Client: Which surface of the target, a hydrogenase maturation protease from Pseudomonadota, does this nanobody cover?

Target: MSVVVFAVGNPSRGDDALGPLLMAGLEQQARPGVHLVSDFQLQIEHALDLEGHQLALFIDAGTGTPAPFDFREIGPAATRPVSSHALAPEAVLQVYADIQRRPPPAAFVLCVCGEDFRLGEGLSPAAERNLAAARGHLERCLEQADPACWRRYIDSLAASELST

Starting nanobody: QVQLVESGGGLVQAGGSLRLSCAASERTFSTYVMGWFRQAPGKEREFVAAISRNGRSTDYADSVKGRFTISRDNNKNTISLQMNSLKPEDTAVYYCAADKLIYDGGKLTIEFHWGQGTQVTVSS

The two are predicted to dock like this:
Amino acid sequence: MSVVVFAVGNPSRGDDALGPLLMAGLEQQARPGVHLVSDFQLQIEHALDLEGHQLALFIDAGTGTPAPFDFREIGPAATRPVSSHALAPEAVLQVYADIQRRPPPAAFVLCVCGEDFRLGEGLSPAAERNLAAARGHLERCLEQADPACWRRYIDSLAASELST
Amino acid sequence: QVQLVESGGGLVQAGGSLRLSCAASERTFSTYVMGWFRQAPGKEREFVAAISRNGRSTDYADSVKGRFTISRDNNKNTISLQMNSLKPEDTAVYYCAADKLIYDGGKLTIEFHWGQGTQVTVSS
């Protein structure tokens, strides 16, 4: 199954490097059937990058995100951008649907919990722990690039959070 | 280690323009996200602008959007900051910065490099 992975963030701005760092790891692995797209923020043109893929993953960082990360399925919608990013992933899916006149690929968000977005320095200590957890999840997802598997992972993560 | 050397700073009247340049010594310049930061007296260093490795994407602080333009030339290993409509509050030491995301031994880290800075003074 062909998958496109978007990672957004400005590595010069503290924990906003979380997406770019996960992308850098993927770039070193050269996984077959995985297409990689990165930017400081999502753009309308990223809808074009969805074409030809059956699965999409959006990697981002956020302060309102539960630690260590949030992993969820999304659909097309006109949504307001979050304060740190101009365009939400749901809006990119909606642009695709409007242009191509068909449903977008199955799509998921991996949003890593970040705390400090102000400085051009490395990650906060909490973000380093969150990065490690998110990386393990990302690698698991890409070993089994299938929407049914990813939906089961969402259920599994919910159960794990309750046990500890 | 990347060495970054800024130039183009100076004294300018409010409403004027300056162009800052930064030269990098590293042959792998195109692997870095490049940016500008500034520090005014008594203030913390703040983000000004960043440009992606291939130059196709930019990010700006709200205080400079529409007035400042970052660009890069990967063939010459340089970045520039065109500063227009300068205000006294733009007075600061401006630093060129480079960051590179590193995957080493299964660990993901950020490598940061800073220039020595160039003074920009905007007189009212």
């Amino acid at each position: 199954m062909s998958v496109v992975v978007f990672a957004v963030g400005n590595p010069s701005r503290g924990d906003d490097a979380l997406g770019p760092l996960l992308m850098a790891g993927l770039e070193q692995q050269a996984r077959p059937g995985v297409h990689l797209v990165s930017d400081f923020q999502l753009q309308i043109e990223h809808a074009l990058d969805l074409e030809g893929h059956q699965l999409a993953l959006f990697i981002d960082a956020g302060t309102g995100t539960p630690a260590p990360f949030d992993f969820r399925e999304i659909g097309p919608a006109a949504t307001r951008p979050v304060s740190s990013h101009a365009l939400a992933p749901e809006a990119v899916l909606q642009v695709y649907a409007d242009i191509q006149r068909r449903p977008p690929p199955a799509a998921f968000v991996l949003c890593v919990c970040g705390e400090d977005f102000r400085l051009g320095e490395g990650l906060s200590p909490a973000a380093e722990r969150n990065l490690a957890a998110a990386r393990g999840h990302l690698e698991r997802c890409l070993e089994q690039a299938d929407p049914a598997c990813w939906r089961r992972y969402i259920d599994s993560l919910a159960a794990s959070e309750l046990s500890t | 280690q990347v060495q970054l050397v800024e130039s183009g700073g100076g004294l300018v009247q409010a409403g004027g323009s300056l162009r800052l340049s930064c030269a990098a010594s590293e042959r792998t310049f195109s692997t870095y996200v490049m940016g500008w930061f500034r520090q005014a007296p008594g203030k913390e260093r703040e983000f000004v602008a960043a440009i992606s490795r291939n130059g196709r994407s930019t990010d700006y602080a709200d205080s400079v959007k529409g007035r400042f333009t970052i660009s890069r030339d990967n063939n010459k290993n340089t970045i520039s900051l065109q500063m227009n409509s300068l205000k006294p509050e733009d007075t600061a030491v401006y630093y060129c910065a480079a960051d590179k995301l590193i995957y080493d031994g299964g660990k993901l880290t950020i490598e940061f490099h800073w220039g020595q800075g160039t003074q920009v003074t905007v007189s009212s």

Consultant: It covers loops around target Pro11, Phe40 and Gly120, and helices bearing Leu21 and Arg135. Nanobody numbering is sequential along the chain. All structures and binding outcomes here are computed predictions, not measurements.

Client: What does Tyr103Asp in CDR3 do?

Consultant: The modelled interface improves, making this the running best. Tyrosine lies against target Gly25 and Gln28 and hydrogen-bonds to Arg135. Aspartate instead forms a salt bridge with that positively charged arginine.

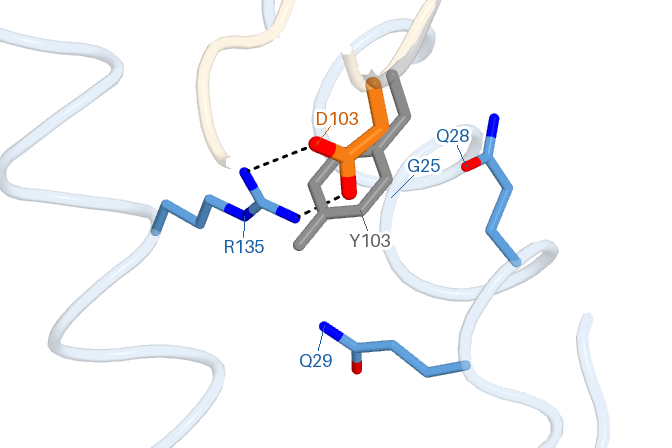
Tyr103Asp near target Gly25, Gln28 and Arg135, with the old side chain gray, the new one orange and target residues blue. These views use one predicted model apiece and draw its polar contacts as dashes; the text goes by what most predictions agree on, which may be fewer bonds.

Client: And adding Ile51Phe and Arg53Asn in CDR2, with Asp99Trp in CDR3?

Consultant: Predicted affinity falls sharply. Position 53 loses its salt bridge to target Glu27, position 99 loses its hydrogen bond to target Ser12, and position 51 stays peripheral. Either polar loss could contribute.

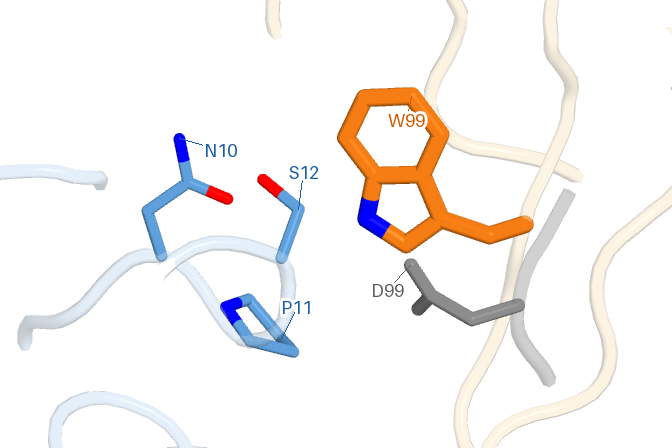
Asp99Trp beside target Asn10, Pro11 and Ser12.

Client: What about Arg53Trp alone?

Consultant: Computed binding goes down. Tryptophan finds no steady partner to replace the salt bridge with target Glu27, which probably explains the cost.

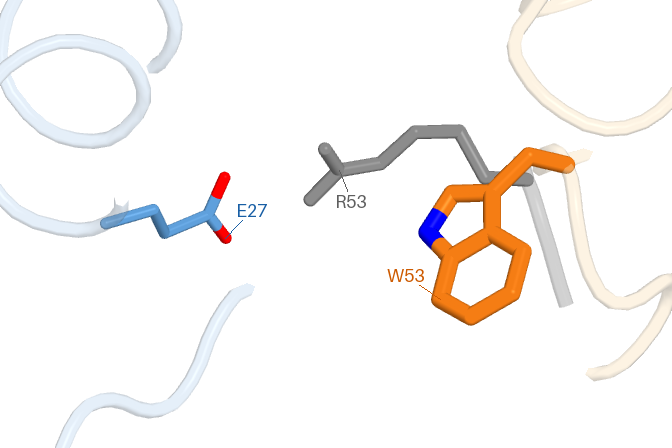
Arg53Trp with target Glu27.

Client: How does Leu108Thr in CDR3 fare?

Consultant: The modelled interface deteriorates badly. Leucine nestles among target Leu21, Leu22, Leu131 and Arg135. Threonine keeps Leu21 and hydrogen-bonds to Arg135, while binder Asp103 loses its salt bridge. A short polar side chain seems ill suited to this greasy patch.

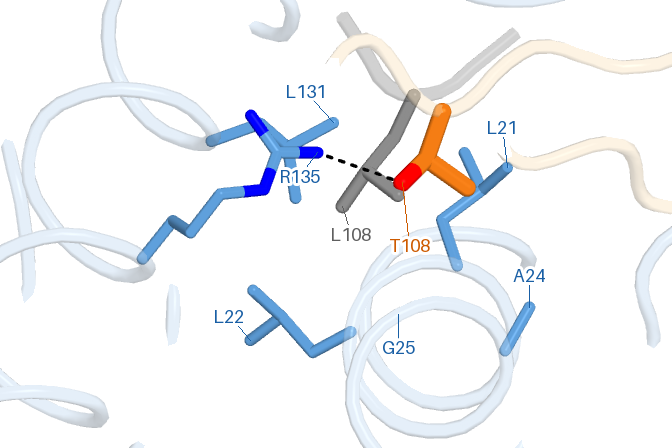
Leu108Thr among target Leu21, Leu22, Leu131 and Arg135.

Client: And Asp103Ser, Lys107Tyr and Thr109Met, all in CDR3?

Consultant: Predicted affinity falls. Serine trades the salt bridge with target Arg135 for hydrogen bonding to Gln28, while binder positions 107 and 109 still only graze the surface. This design cannot separate their effects.

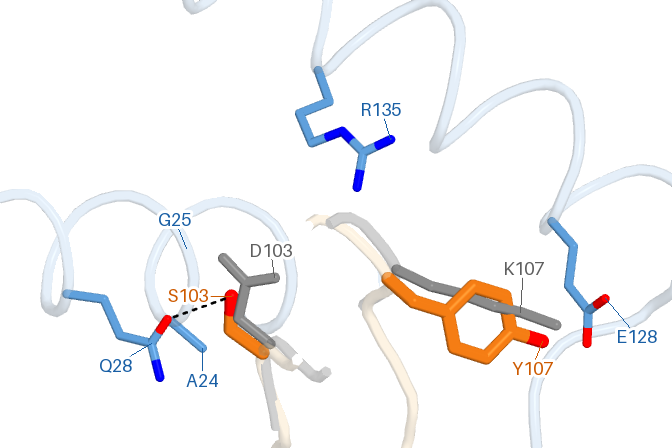
Asp103Ser and Lys107Tyr near target Gln28, Glu128 and Arg135.

Client: What happens with Gly106Lys in that loop?

Consultant: Computed binding holds about level, so the running best keeps glycine. The backbone hydrogen bond to target Arg135 disappears, perhaps offset by binder Asp103 settling against target Gln28.

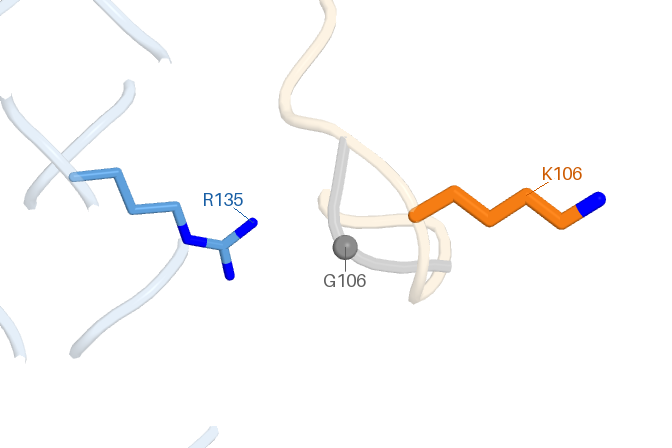
Gly106Lys beside target Arg135.

Client: Suppose CDR3 takes Leu101Val, Leu108Ser and Phe112Tyr?

Consultant: Predicted affinity falls steeply. Valine gives up target Pro11 and Pro20, and serine gives up Leu22, Leu131 and Arg135. Serine and tyrosine gain hydrogen bonds to the target backbone, apparently too little to repay the lost nonpolar contact.

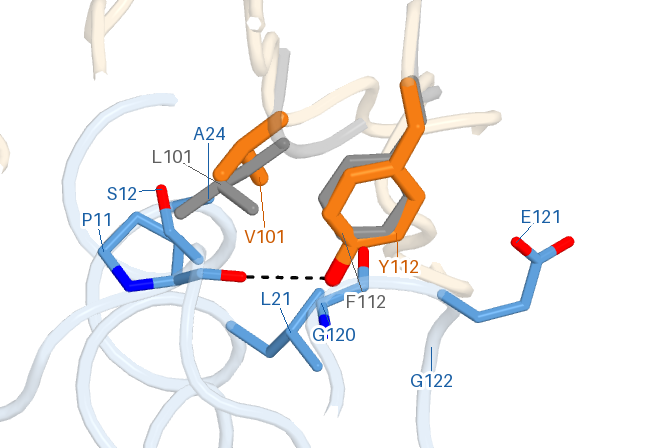
Phe112Tyr and Leu101Val with target Pro11, Leu21, Ala24 and Glu121.

Client: And Phe112Tyr by itself?

Consultant: The modelled interface is essentially unchanged, and phenylalanine stays. Tyrosine remains against target Glu121 and Gly122, adding hydrogen bonds to the backbone of Pro11 and Glu121 without evident benefit. That points to the leucine substitutions in the previous design.

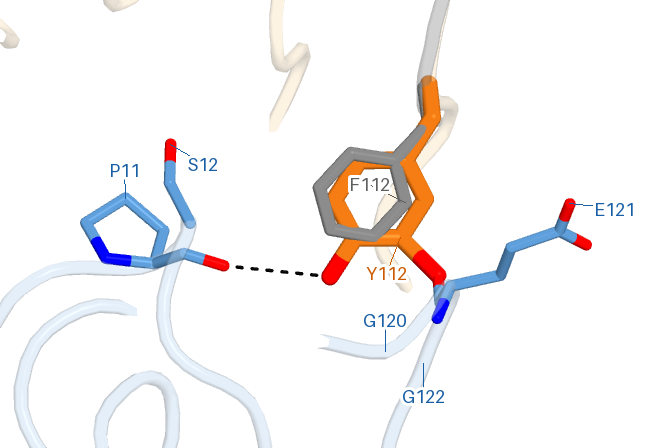
Phe112Tyr near target Pro11, Glu121 and Gly122.

Client: What does Lys107Tyr do alone?

Consultant: Computed binding goes down. Lysine only brushes target Arg135, and tyrosine brushes Glu128 as well, so the contacts don't explain it. This substitution could account for the earlier decline alongside Asp103Ser and Thr109Met.

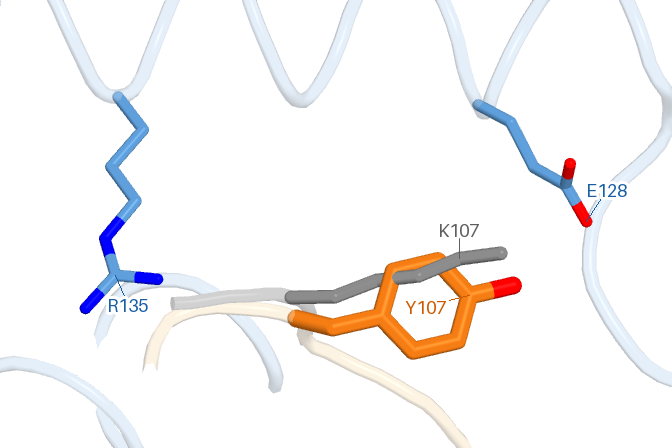
Lys107Tyr near target Glu128 and Arg135.

Client: How about Thr31Asp in CDR1, with Leu101Ser and Asp103Tyr?

Consultant: Predicted affinity falls a long way. Beforehand, binder Thr31 has no steady contact, Leu101 covers a nonpolar patch and Asp103 pairs with target Arg135. The variant cannot be placed reliably, so its contacts offer no explanation.

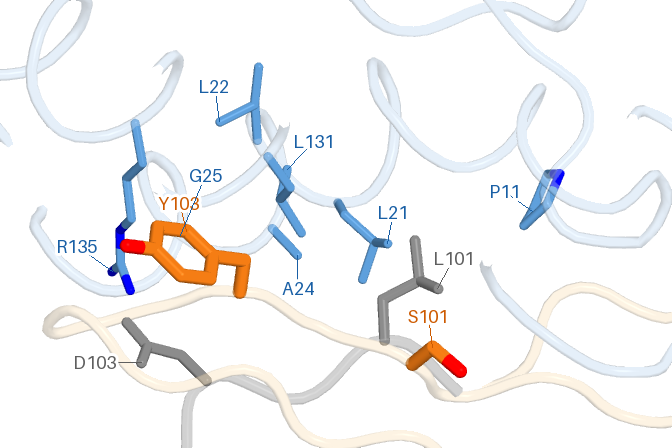
Asp103Tyr and Leu101Ser, laid onto the earlier design's pose, near target Pro11, Leu21 and Arg135.

Client: And Leu101Ala?

Consultant: Computed binding goes up, and this becomes the running best. Alanine keeps target Pro20 and Leu21 while releasing Pro11 and Ala24. Elsewhere, binder Ser57 gains a hydrogen bond to target Gln43, and binder Asp99 and Asp103 gain contact with target Ser12 and Gln28, respectively. Less bulk may let the nanobody seat more comfortably.

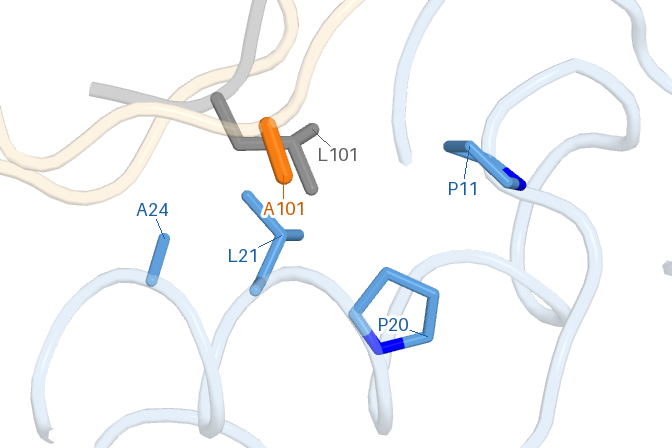
Leu101Ala with target Pro11, Pro20, Leu21 and Ala24.

Client: What follows from Asp59Gly in CDR2?

Consultant: The modelled interface deteriorates severely. Aspartate hydrogen-bonds to target Asn10, forms a salt bridge with Arg13 and leans on Phe40; glycine merely skims Phe40. That network appears to be an anchor, despite the like charge of target Asp16 nearby.

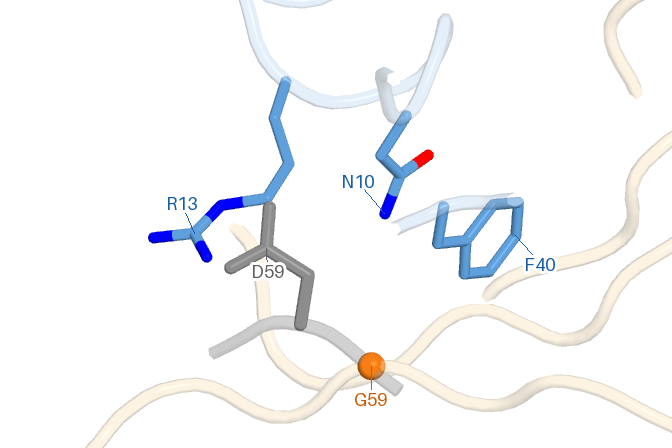
Asp59Gly beside target Asn10, Arg13 and Phe40.

Client: What about Ala50Pro in CDR2, with Leu108Tyr and Phe112Tyr?

Consultant: Computed binding goes far down. Proline reaches beyond target Phe40 to Ser12 and Leu119. Binder Tyr108 hydrogen-bonds to target Arg135 but loses Leu22, and binder Tyr112 has no steady contact. Framework Phe37 and Phe47 lose target Ser12 and Arg13, suggesting a shifted fit that cannot be pinned on one substitution.

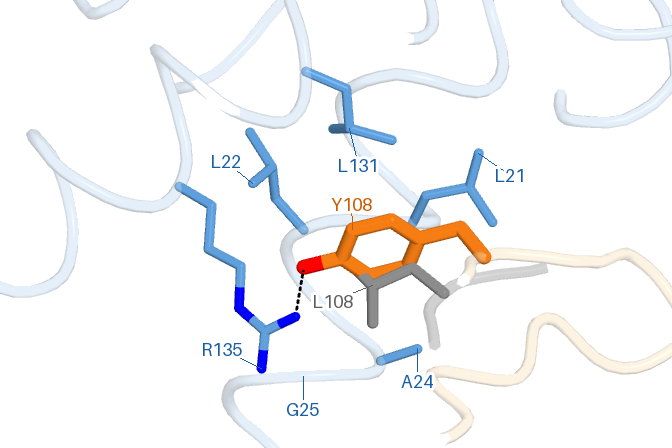
Leu108Tyr among target Leu21, Leu22, Leu131 and Arg135.

Client: And Ser52Asn and Arg53Trp in CDR2, with Ile110Val in CDR3?

Consultant: Predicted affinity rises, so all three join the running best. Asparagine keeps target Phe40 and adds a hydrogen bond to Asp39, tryptophan rests on Ser38, and valine retains Pro11 and Leu21 but leaves Ala17. Binder Arg53 already lacks its salt bridge going into this design, which may make it cheaper to replace now. No single substitution can claim the gain.

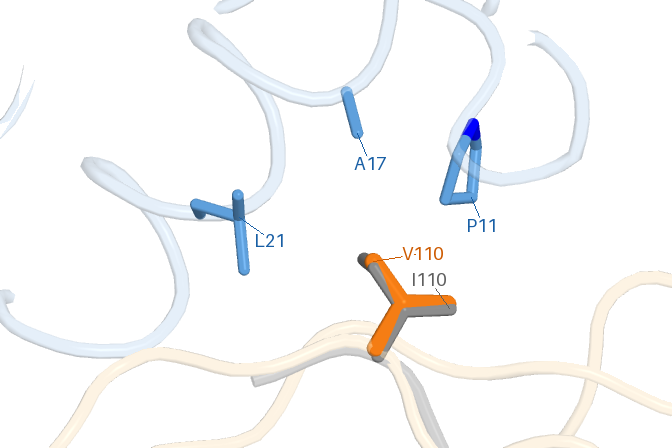
Ile110Val near target Pro11, Ala17 and Leu21.

Client: How do Asp103Gln, Gly106Trp and Phe112Tyr fare together?

Consultant: The modelled interface deteriorates greatly. Target Arg135 loses both its salt bridge and its hydrogen bond to the binder backbone, meeting the bulky tryptophan instead. Glutamine and tyrosine scarcely reach the target. Their separate shares are unknown.

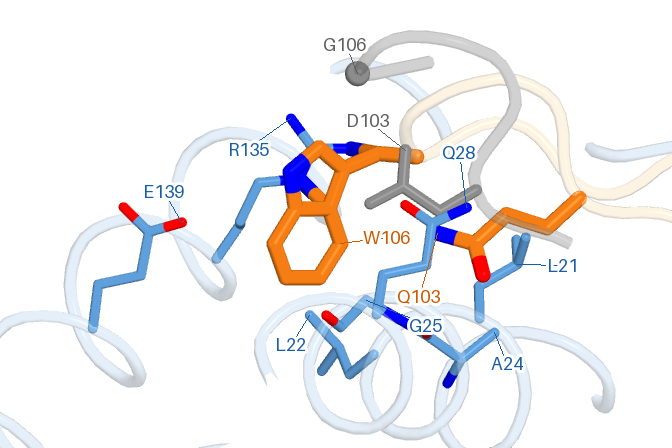
Asp103Gln and Gly106Trp near target Gly25, Gln28 and Arg135.

Client: And Asp103Gly?

Consultant: Computed binding stays about the same, so aspartate remains. Glycine gives up the salt bridge to target Arg135 and only grazes Ala24 and Gln28. The bridge looks dispensable here, so the gain from Tyr103Asp may owe something to removing the ring.

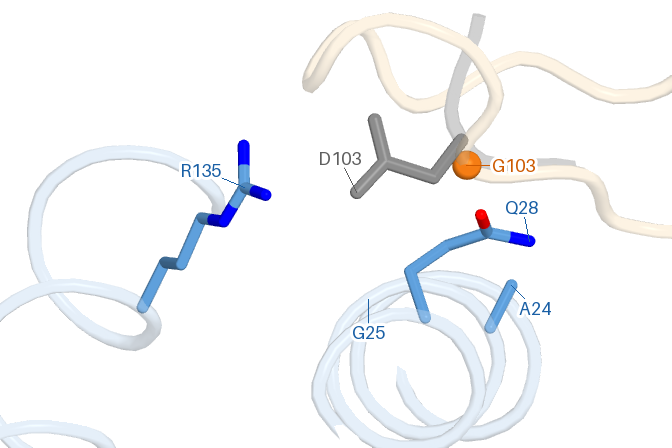
Asp103Gly with target Ala24, Gln28 and Arg135.

Client: What about Asp99Tyr, Ala101Arg and Leu108Ile?

Consultant: Predicted affinity falls heavily. The replaced residues meet target Ser12, Pro20 and the patch around Leu21. Crowding by tyrosine and arginine is plausible, but no dependable bound arrangement emerges to show it.

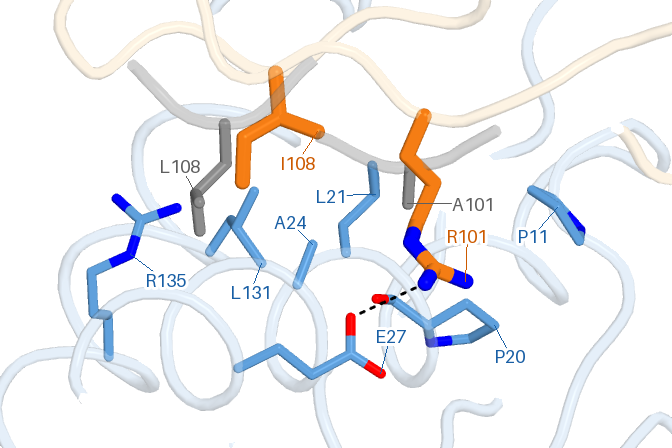
Ala101Arg and Leu108Ile with target Pro20, Leu21 and Leu131.

Client: Which design comes out best overall?

Consultant: The one carrying Ser52Asn, Arg53Trp, Leu101Ala, Tyr103Asp and Ile110Val. Its predicted affinity is far above the start's, and its interface is modelled with confidence.

Final nanobody: QVQLVESGGGLVQAGGSLRLSCAASERTFSTYVMGWFRQAPGKEREFVAAINWNGRSTDYADSVKGRFTISRDNNKNTISLQMNSLKPEDTAVYYCAADKAIDDGGKLTVEFHWGQGTQVTVSS

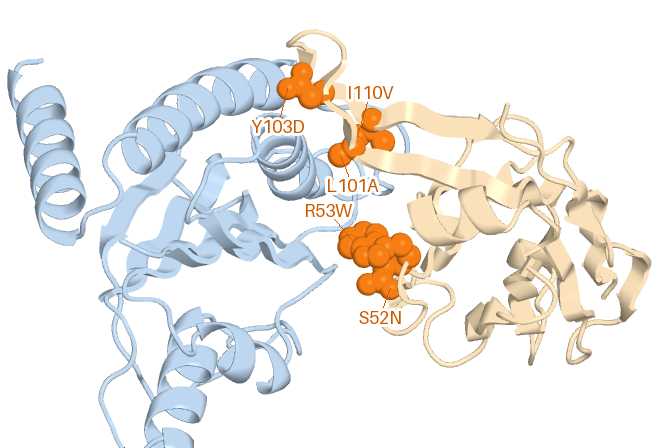
The whole final complex, with the target pale blue, the binder pale orange and side chains that differ from the start as orange spheres.

Client: So what does this target want from a binder?

Consultant: The predictions most clearly favor aspartate at binder position 59, facing target Asn10 and Arg13, and leucine at 108, against target Leu21 and Leu131. They prefer compact residues along the helix: alanine over leucine at 101, and aspartate or glycine at 103.

Binder Asn52, Trp53 and Val110 are favored as a group. Binder Asp99 hydrogen-bonds to target Ser12, and binder Val33, Phe37, Phe47 and Ala50 supply nonpolar contact, though none is tested alone. Position 112 tolerates tyrosine as a lone change from phenylalanine.

The predictions argue against stripping the side chain from 59, putting a small polar residue at 108 or placing tyrosine at 107. Bulky aromatics at 99 also look risky, though that evidence comes only from combined substitutions.